The target was a bacterial DUF1659 domain-containing protein: MTLDEAIAELTQRISAASASSVVRITRVSGEEATIRAYAPIADENAIKEATVDLTLQLLTSEGLDVQVLVYDIETSLPPEE

The starting binder was this nanobody, numbered sequentially along its chain: EVQLVESGGGVVQPGGSLRLSCAASGFLSRLDIIYWYRQAAGIERELIASITFGGSTLYVDSVKGRFTISRDNSENTMYLQMNSLRAEDTGLYYCAKNDLGGGDTVEVPLGEADVWGQGTLVTVSS

Predicted complex (target, then binder):
Amino acid sequence: MTLDEAIAELTQRISAASASSVVRITRVSGEEATIRAYAPIADENAIKEATVDLTLQLLTSEGLDVQVLVYDIETSLPPEE
Amino acid sequence: EVQLVESGGGVVQPGGSLRLSCAASGFLSRLDIIYWYRQAAGIERELIASITFGGSTLYVDSVKGRFTISRDNSENTMYLQMNSLRAEDTGLYYCAKNDLGGGDTVEVPLGEADVWGQGTLVTVSS
């Protein structure tokens, strides 16, 4: 599994957990990335539950360090496109 | 430009089956996620299923075990097999996609797909 495939799989899980969220994907290296999910505070637990097992499996089985961080969209407004 | 065209909608009785198709008219990237949404009258669109380029599938609870999403890379087409249909499955079914980009930092609004099809109507009526 590549880093980009891992990012896609994590992002689809965030989409299902929080339809209102905006994600910011930062690729640090070929094996490391951060996904910042700016979501309503009510969705935080759903996002974490949807992603935590995969992020652990990616690190331990694939050597891919992809972190999912959740921010309150009301207080941490992402830039406009 | 990629365009998405849905087909396969129709009228079925409860318990029946339909297979929807989503044909893409351009290149789909390894960074694309393909979604199926549905919209009943007077309700916001809801995500029901998704598939990544690598073949990972995800379903919301209301369709798990009844719907199956798949893709045919040779025809650049994605499918939604819908079994055990219920009246509440009635609605306009859309396929849509997001491109996650390959740059160092990419921002993706998940509630606003990059490309939408025009929809195909599914009616489940007794």
């Amino acid at each position: 599994m590549t880093l980009d495939e891992a990012i896609a799989e994590l992002t689809q899980r965030i989409s299902a957990a929080s339809a209102s969220s905006v994600v910011r994907i930062t690729r640090v290296s070929g094996e490391e990335a951060t996904i910042r999910a700016y979501a309503p505070i009510a969705d935080e637990n759903a996002i974490k539950e949807a992603t935590v097992d995969l992020t652990l499996q990616l690190l331990t089985s694939e050597g891919l360090d992809v972190q999912v961080l959740v921010y309150d969209i009301e207080t941490s407004l992402p830039p406009e496109e | 430009e990629v365009q998405l065209v849905e087909s396969g909608g129709g009228v079925v009785q409860p318990g029946g089956s339909l297979r929807l198709s989503c044909a893409a008219s351009g290149f789909l990237s390894r960074l694309d996620i393909i979604y199926w949404y549905r919209q009943a009258a007077g309700i916001e669109r809801e995500l029901i299923a998704s598939i990544t380029f690598g073949g990972s599938t995800l379903y919301v609870d209301s369709v798990k075990g009844r719907f199956t999403i798949s893709r045919d890379n040779s025809e650049n087409t994605m499918y939604l097999q819908m079994n055990s249909l219920r009246a509440e499955d009635t609605g306009l079914y859309y396929c849509a996609k997001n491109d996650l980009g390959g740059g160092d930092t990419v921002e993706v609004p998940l509630g606003e797909a990059d490309v939408w099809g025009q929809g195909t109507l599914v009616t489940v009526s007794s």

Every structure and binding outcome here was computed, not measured.

The first variant put asparagine in place of the binder's Arg30, in CDR1, and proline in place of Asp104, in CDR3. Arg30 had grazed the target's Glu5, while Asp104 had hydrogen-bonded to the target's Arg27, backbone to backbone. Once these replacements were introduced, the nanobody became a far weaker predicted binder. It had no reliable position on the target, perhaps because proline lacks the backbone NH used in strand pairing.

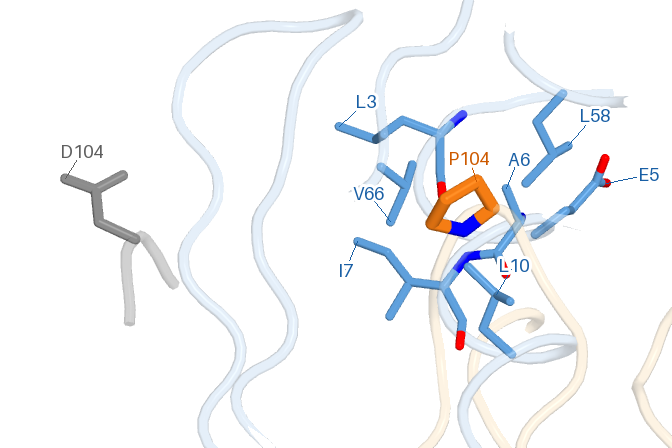
Proline in place of Asp104, overlaid on the earlier pose near target Leu3, Ile7 and Leu10, with the old side chain gray, the new orange and target residues blue. Here and below, any dashes link polar atoms that lie close in one sampled model; a bond that most other predictions lack is treated as absent in the text.

Next, the starting design received proline at 104 with glutamate in place of Leu58, a CDR2 residue that had rested against the target's helix at Gln12, Arg13 and Ala16. This pair was flagged as probably far looser than the start. Again no dependable complex emerged, casting suspicion on the shared proline.

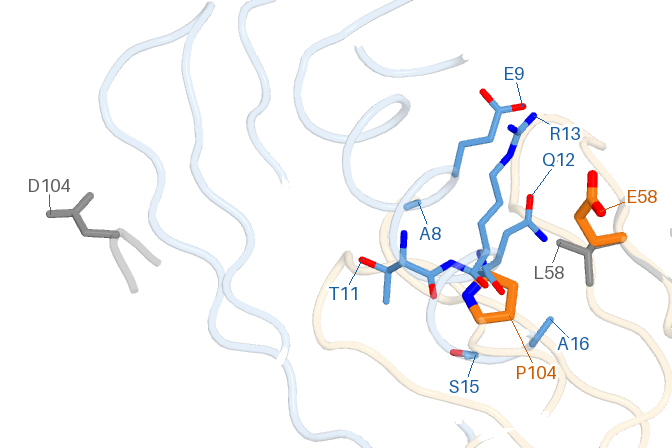
Glutamate at 58 and proline at 104, overlaid on the earlier pose near target Gln12, Arg13 and Ala16.

Asparagine at 30 and glutamate at 58 were then combined with isoleucine in place of Leu100, which had touched the target's Ile7, Ala8, Thr11 and Ile25. With these replacements, the complex was expected to form more readily, and this became the best design so far. Ile100 kept the same partners, Asn30 brushed the target's Asp4, and Glu58 lay against its Gln12 and Arg13. Attraction to that arginine plausibly helped, though no replacement was tested alone. The result further implicated Pro104 in the earlier losses.

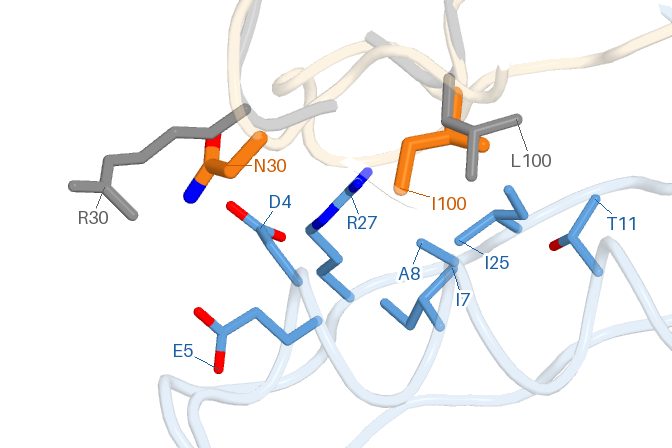
Isoleucine at 100 and asparagine at 30, with target Asp4, Ile7, Ala8, Thr11 and Ile25.

On that new background came isoleucine in place of Leu31, which had contacted the target's Asp4, and glycine in place of Asp104, the backbone partner of its Arg27. When these were applied, predicted binding went down sharply. The binder could not be placed with confidence. Glycine may have made the CDR3 strand too floppy, although Ile31 could also have contributed.

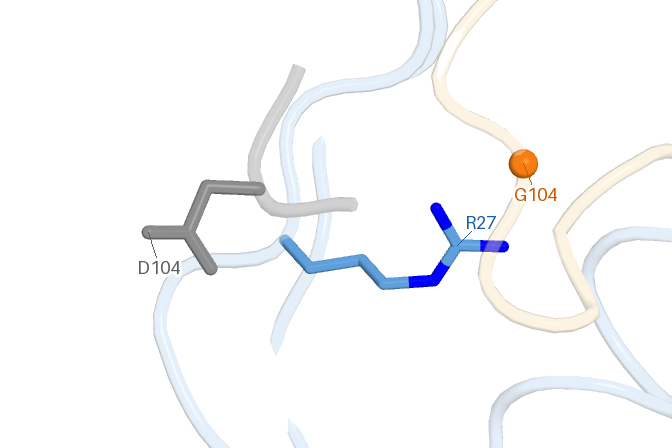
Glycine in place of Asp104, overlaid on the earlier pose beside target Arg27.

Another variant had alanine in place of Ser56, serine in place of Gly102 and arginine in place of Pro109. On the target, Ser56 had hydrogen-bonded to Glu9 and Gln12, Gly102 had skimmed Arg27, and Pro109 had skimmed Ser21 and Val22. Carrying all three, the binder formed a stronger modelled interaction than the best design so far, and they were kept. Arg109 met the target's Val22 and made a salt bridge with its Glu80, possibly outweighing the hydrogen bond to Glu9 that Ala56 gave up. Ser102 stayed peripheral.

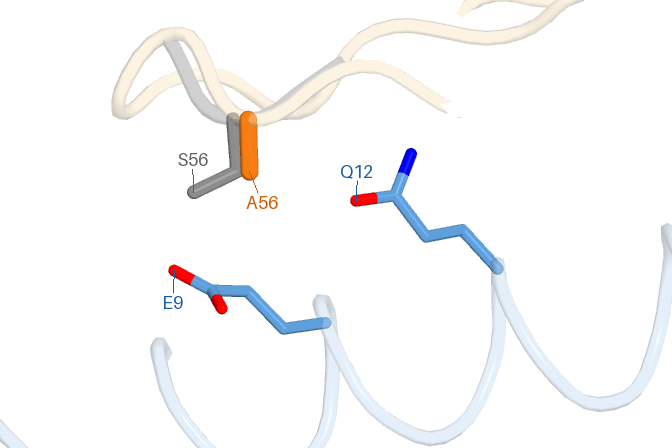
Alanine in place of Ser56, with target Glu9 and Gln12.

Arginine in place of Glu58 came with serine in place of Thr105. Glu58 had formed a salt bridge with the target's Arg13, while Thr105 had lightly touched its Ile25 and Thr26. Upon these replacements, the complex was predicted to form less readily. Ser105 behaved much like threonine, but Arg58 set a positive charge beside Arg13, making repulsion the likely cause.

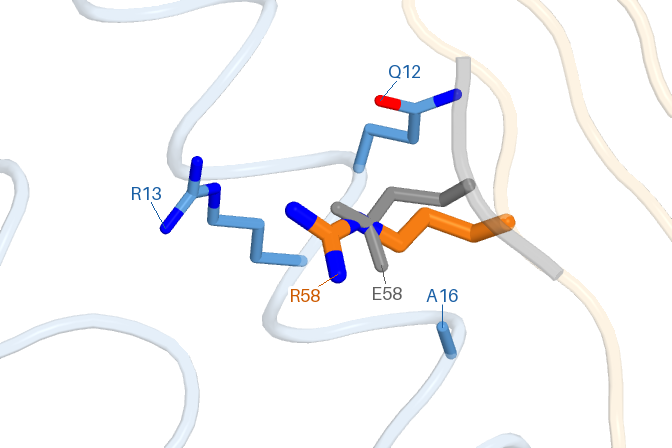
Arginine in place of Glu58, with target Gln12, Arg13 and Ala16.

Next came glutamine in place of Ile33, which had nestled against the target's Ala8 and Thr11, and histidine in place of Thr57, which had just reached its Gln12. Once both were introduced, the design became a much weaker predicted binder. His57 remained marginal. Gln33 hydrogen-bonded to the target's Thr11 and Ala8 backbone, while the binder's Ile100 lost its contact with Thr11. The new polar bonds probably did not repay the loss of hydrophobic contact.

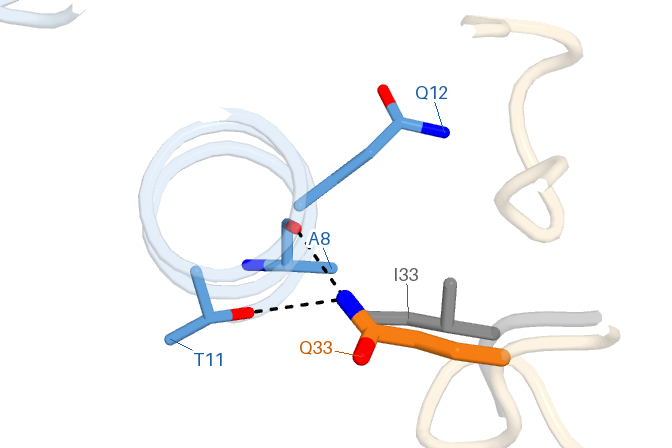
Glutamine in place of Ile33, with target Ala8, Thr11 and Gln12.

The following variant put alanine in place of Thr52, isoleucine in place of Val106 and aspartate in place of Gly111. On the target, Thr52 had covered Ala8, Glu9 and Gln12, Val106 had paired with the Ile25 backbone, and Gly111 had grazed Ala19. The trio was flagged as probably looser than the best design so far. Ile106 preserved the pairing and Asp111 reached the target's Ser20, but Ala52 hardly met the helix, suggesting it was too small.

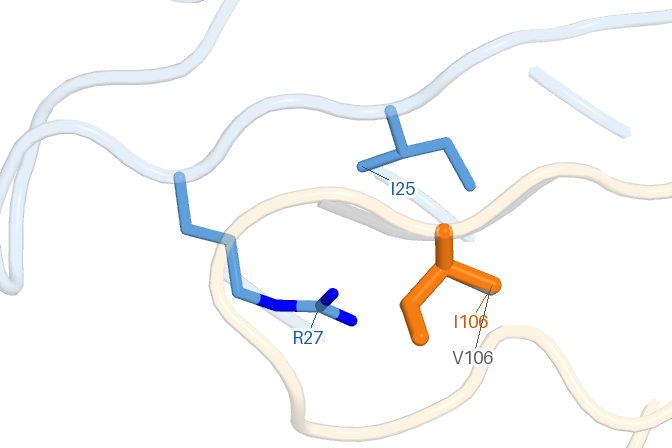
Isoleucine in place of Val106, with target Ile25 and Arg27.

Glutamine in place of Ser50, asparagine in place of Ala56 and leucine in place of Val106 came together. Ser50 and the Ala56 backbone had hydrogen-bonded to the target's Gln12, Ala56 had also touched its Glu9, and Val106 had paired with its Ile25. With these replacements, the complex was expected to form far less readily. No trustworthy arrangement was found, so crowding around Gln12 was only a guess at the cause.

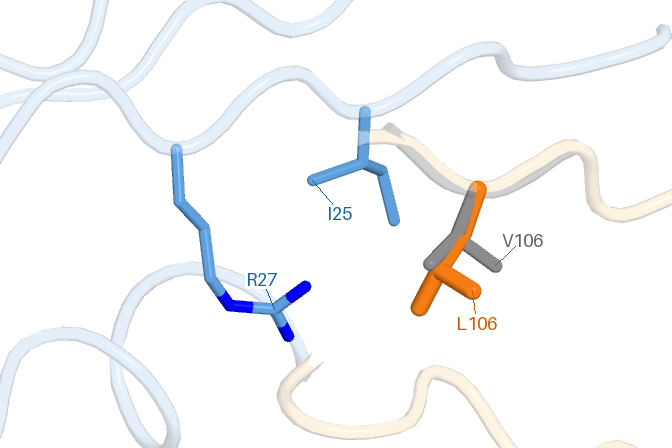
Leucine in place of Val106, with target Ile25 and Arg27.

Then came aspartate in place of Asn30, arginine in place of Thr57 and serine in place of Gly101. On the target, Asn30 had skirted Thr2, Asp4, Glu5 and Ala8, Thr57 had brushed Gln12, and the Gly101 backbone had hydrogen-bonded to Arg27. When these were applied, computed binding fell steeply. Arg57 stayed marginal, Asp30 held no lasting contact, Ser101 lost the hydrogen bond, and Ile100 slipped off the target's Thr11. The acidic helix may have repelled Asp30, or the loop may have needed glycine's flexibility.

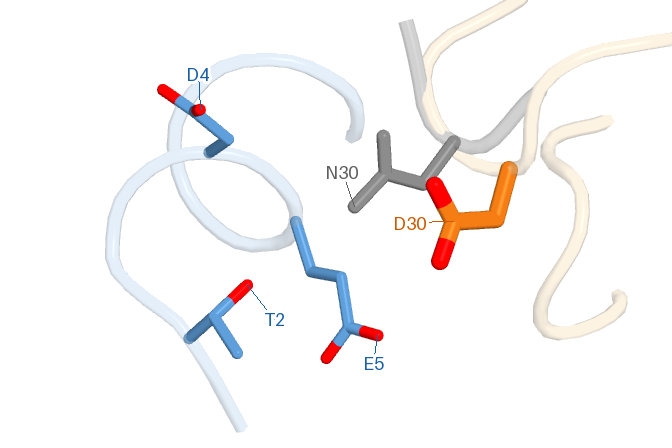
Aspartate in place of Asn30, with target Thr2, Asp4 and Glu5.

Valine in place of Thr52 was joined by glutamate in place of Gly103 and phenylalanine in place of Leu110. On the target, Thr52 had touched Ala8, Glu9 and Gln12, the Gly103 backbone had bonded to Arg27, and Leu110 had sat among Ile14, Ser15 and Ser21. Upon these replacements, the modelled complex formed less readily. Glu103 kept the bond and Phe110 added the target's Thr11 and Val23, while Val52 lost its Glu9 contact. Threonine's hydroxyl may have mattered, but the contacts gave no clear explanation.

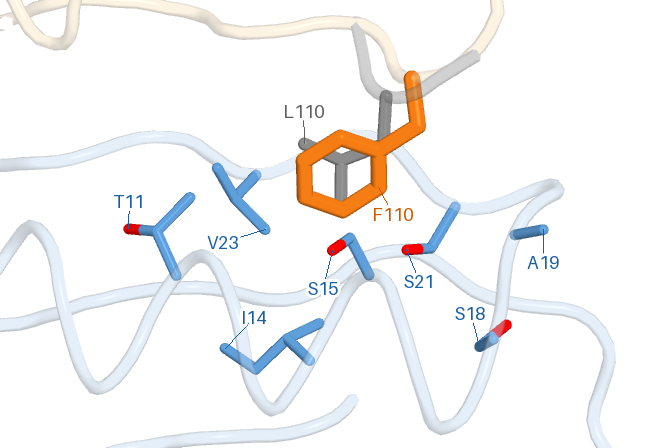
Phenylalanine in place of Leu110, with target Thr11, Ile14, Ser15, Ser21 and Val23.

The next pair was lysine in place of Ala56, a neighbor of the target's Glu9 and Gln12, and histidine in place of Val106, the backbone partner of its Ile25. Carrying both, the binder formed a far weaker predicted interaction than the best design so far. It docked differently, with Lys56 against the target's Asp53 and His106 lacking a steady partner. Either larger side chain might have fitted the original site poorly.

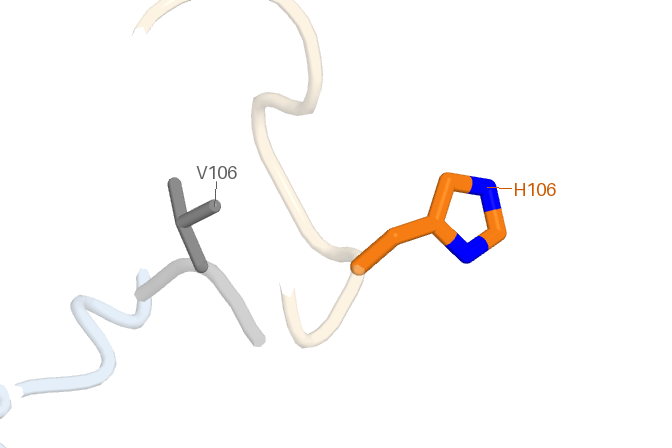
Histidine in place of Val106, with the earlier binder overlaid on the variant's pose.

Threonine in place of Gly54, in CDR2, and proline in place of Ala113, in CDR3, changed two positions with no consistent target contact. Once they were introduced, the nanobody became a tighter predicted binder, and both were carried forward. Thr54 and Asn30 now leaned on the target's Glu5, and Ile33 reached its Gln12. Pro113 stayed off the target, so the gain could have come from broader helix coverage, a stiffer loop or both.

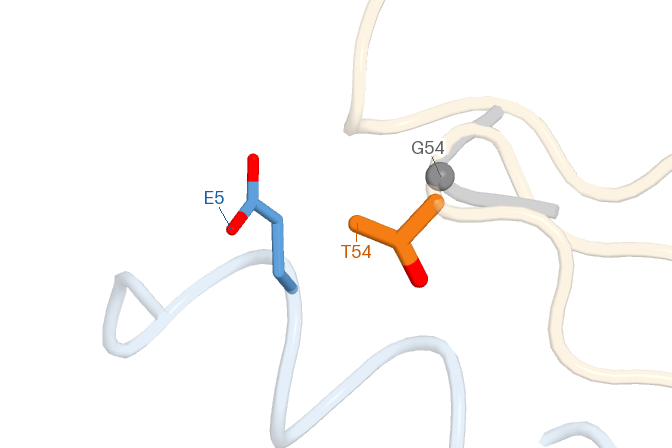
Threonine in place of Gly54, with target Glu5.

That design then received serine in place of Thr57, alanine in place of Glu58 and arginine in place of Glu107. Thr57 had grazed the target's Gln12, while the glutamates had formed salt bridges with its Arg13 and Arg24, respectively. The set was flagged as probably looser than the best design so far. The binder moved, putting Ala58 against the target's Gln57 and Thr60 and leaving the other two replacements unengaged. Losing both salt bridges plausibly released it.

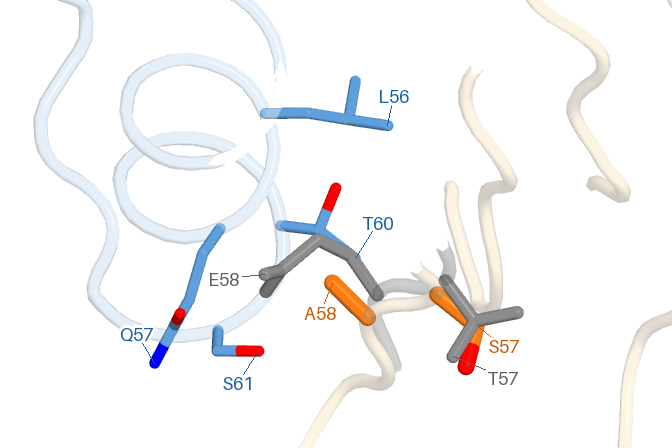
Alanine at 58 and serine at 57 near target Gln57 and Thr60, with the earlier binder overlaid on the variant's pose.

Another variant had tyrosine in place of Asn30, which had rested on the target's Glu5, and glutamine in place of Ala56, beside its Glu9 and Gln12. With these replacements, the complex was expected to form less readily. Gln56 kept alanine's contacts, while Tyr30 traded Glu5 for a hydrogen bond to the target's Asp4. Extra bulk may have been a burden, though the contacts did not settle it.

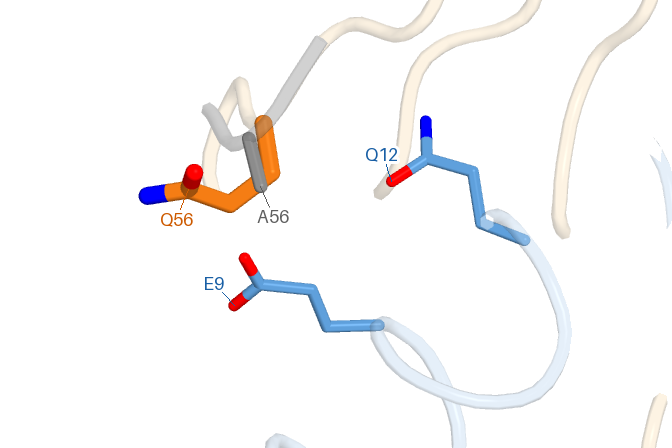
Glutamine in place of Ala56, with target Glu9 and Gln12.

In CDR3, isoleucine in place of Asn98 accompanied asparagine in place of Thr105. Asn98 had no regular target partner, and Thr105 had only skimmed the target's Ile25 and Thr26. When these were applied, predicted binding went up, making this the best design so far. Asn105 hydrogen-bonded to Thr26, plausibly reinforcing the strand pairing. Ile98 remained off the target but might have helped shape the loop.

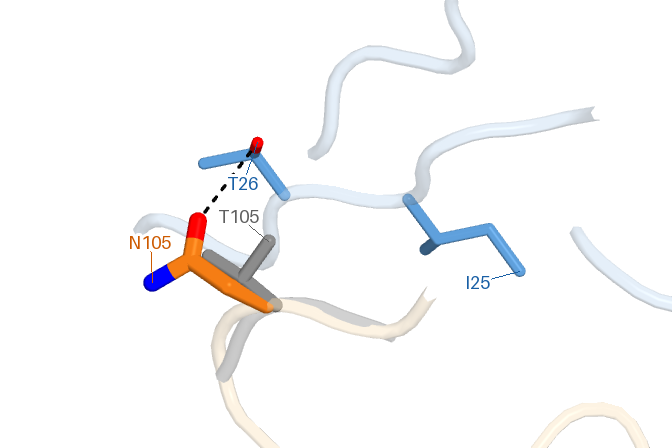
Asparagine in place of Thr105, with target Ile25 and Thr26.

Next were proline in place of Ser50, asparagine in place of Ser102 and alanine in place of Arg109. On the target, Ser50 had hydrogen-bonded to Gln12, Ser102 had brushed Arg27, and Arg109 had lain against Val22. Carrying these, the binder formed a much weaker modelled interaction than the best design so far. No convincing complex emerged. Proline was a likely culprit, since it removes serine's hydroxyl and can distort a strand, but it was not tested alone.

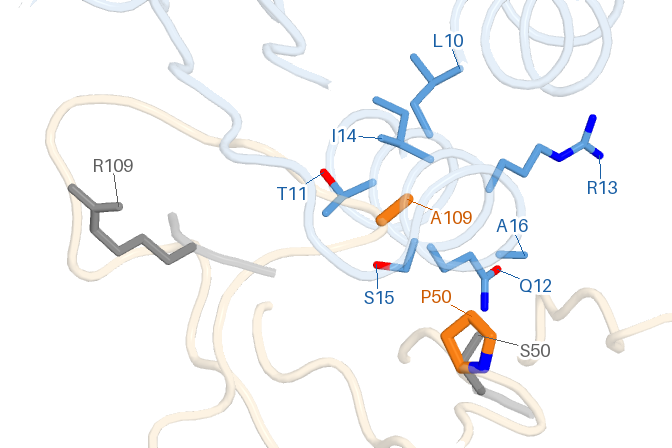
Alanine at 109 and proline at 50, overlaid on the earlier pose near target Thr11, Gln12 and Ser15.

Serine in place of Asn30 came with arginine in place of Glu107 and proline in place of Arg109. The old residues had engaged the target's Glu5, Arg24 and Val22, respectively. Upon these replacements, the complex was predicted to form far less readily. Its geometry was too uncertain to interpret. Proline at 109 had been tolerated at the start, whereas both Arg107 variants lost the original pose, suggesting repulsion from the target's Arg24.

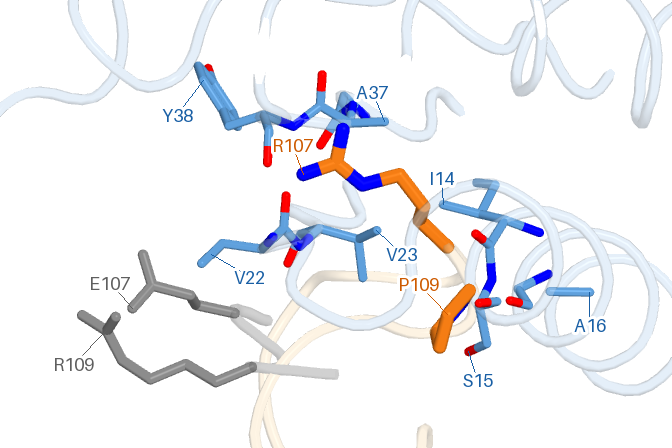
Arginine at 107 and proline at 109, overlaid on the earlier pose near target Ile14, Val22 and Val23.

The best design overall carried Asn30, Thr54, Ala56, Glu58, Ile98, Ile100, Ser102, Asn105, Arg109 and Pro113. It had a confidently modelled interface and was predicted to bind far better than the start: EVQLVESGGGVVQPGGSLRLSCAASGFLSNLDIIYWYRQAAGIERELIASITFTGATEYVDSVKGRFTISRDNSENTMYLQMNSLRAEDTGLYYCAKIDIGSGDNVEVRLGEPDVWGQGTLVTVSS

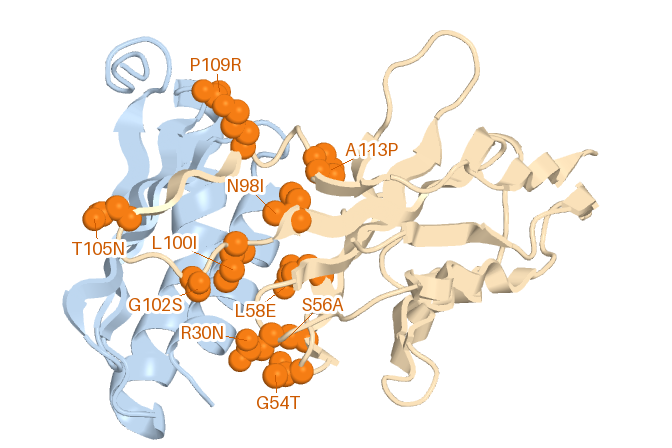
The whole final complex, with the target pale blue, the binder pale orange and side chains that differ from the start as orange spheres.

The predictions favored a binder that held both a strand and a helix of this target. Along the strand, the backbones of binder residues 104, 106, 108 and 110 paired with the target's Arg27, Ile25, Val23 and Ser21. The preferred side chains were aspartate at 104, valines at 106 and 108, and leucine at 110, with a hydrogen-bonding asparagine at 105. Over the helix, the models favored hydrophobic residues at binder positions 33 and 100, a small hydrogen-bonding serine at 50, threonines at 52 and 54, and a compact residue at 56. Glutamates at 58 and 107 complemented the target's Arg13 and Arg24.

The predictions disfavored variants with positive charge at 58 or 107, proline or glycine at 104, a polar residue at 33, bulk at 56, or replacements for Ser50, Thr52 or Val106. Because replacements always came in groups, each of these preferences remained an inference.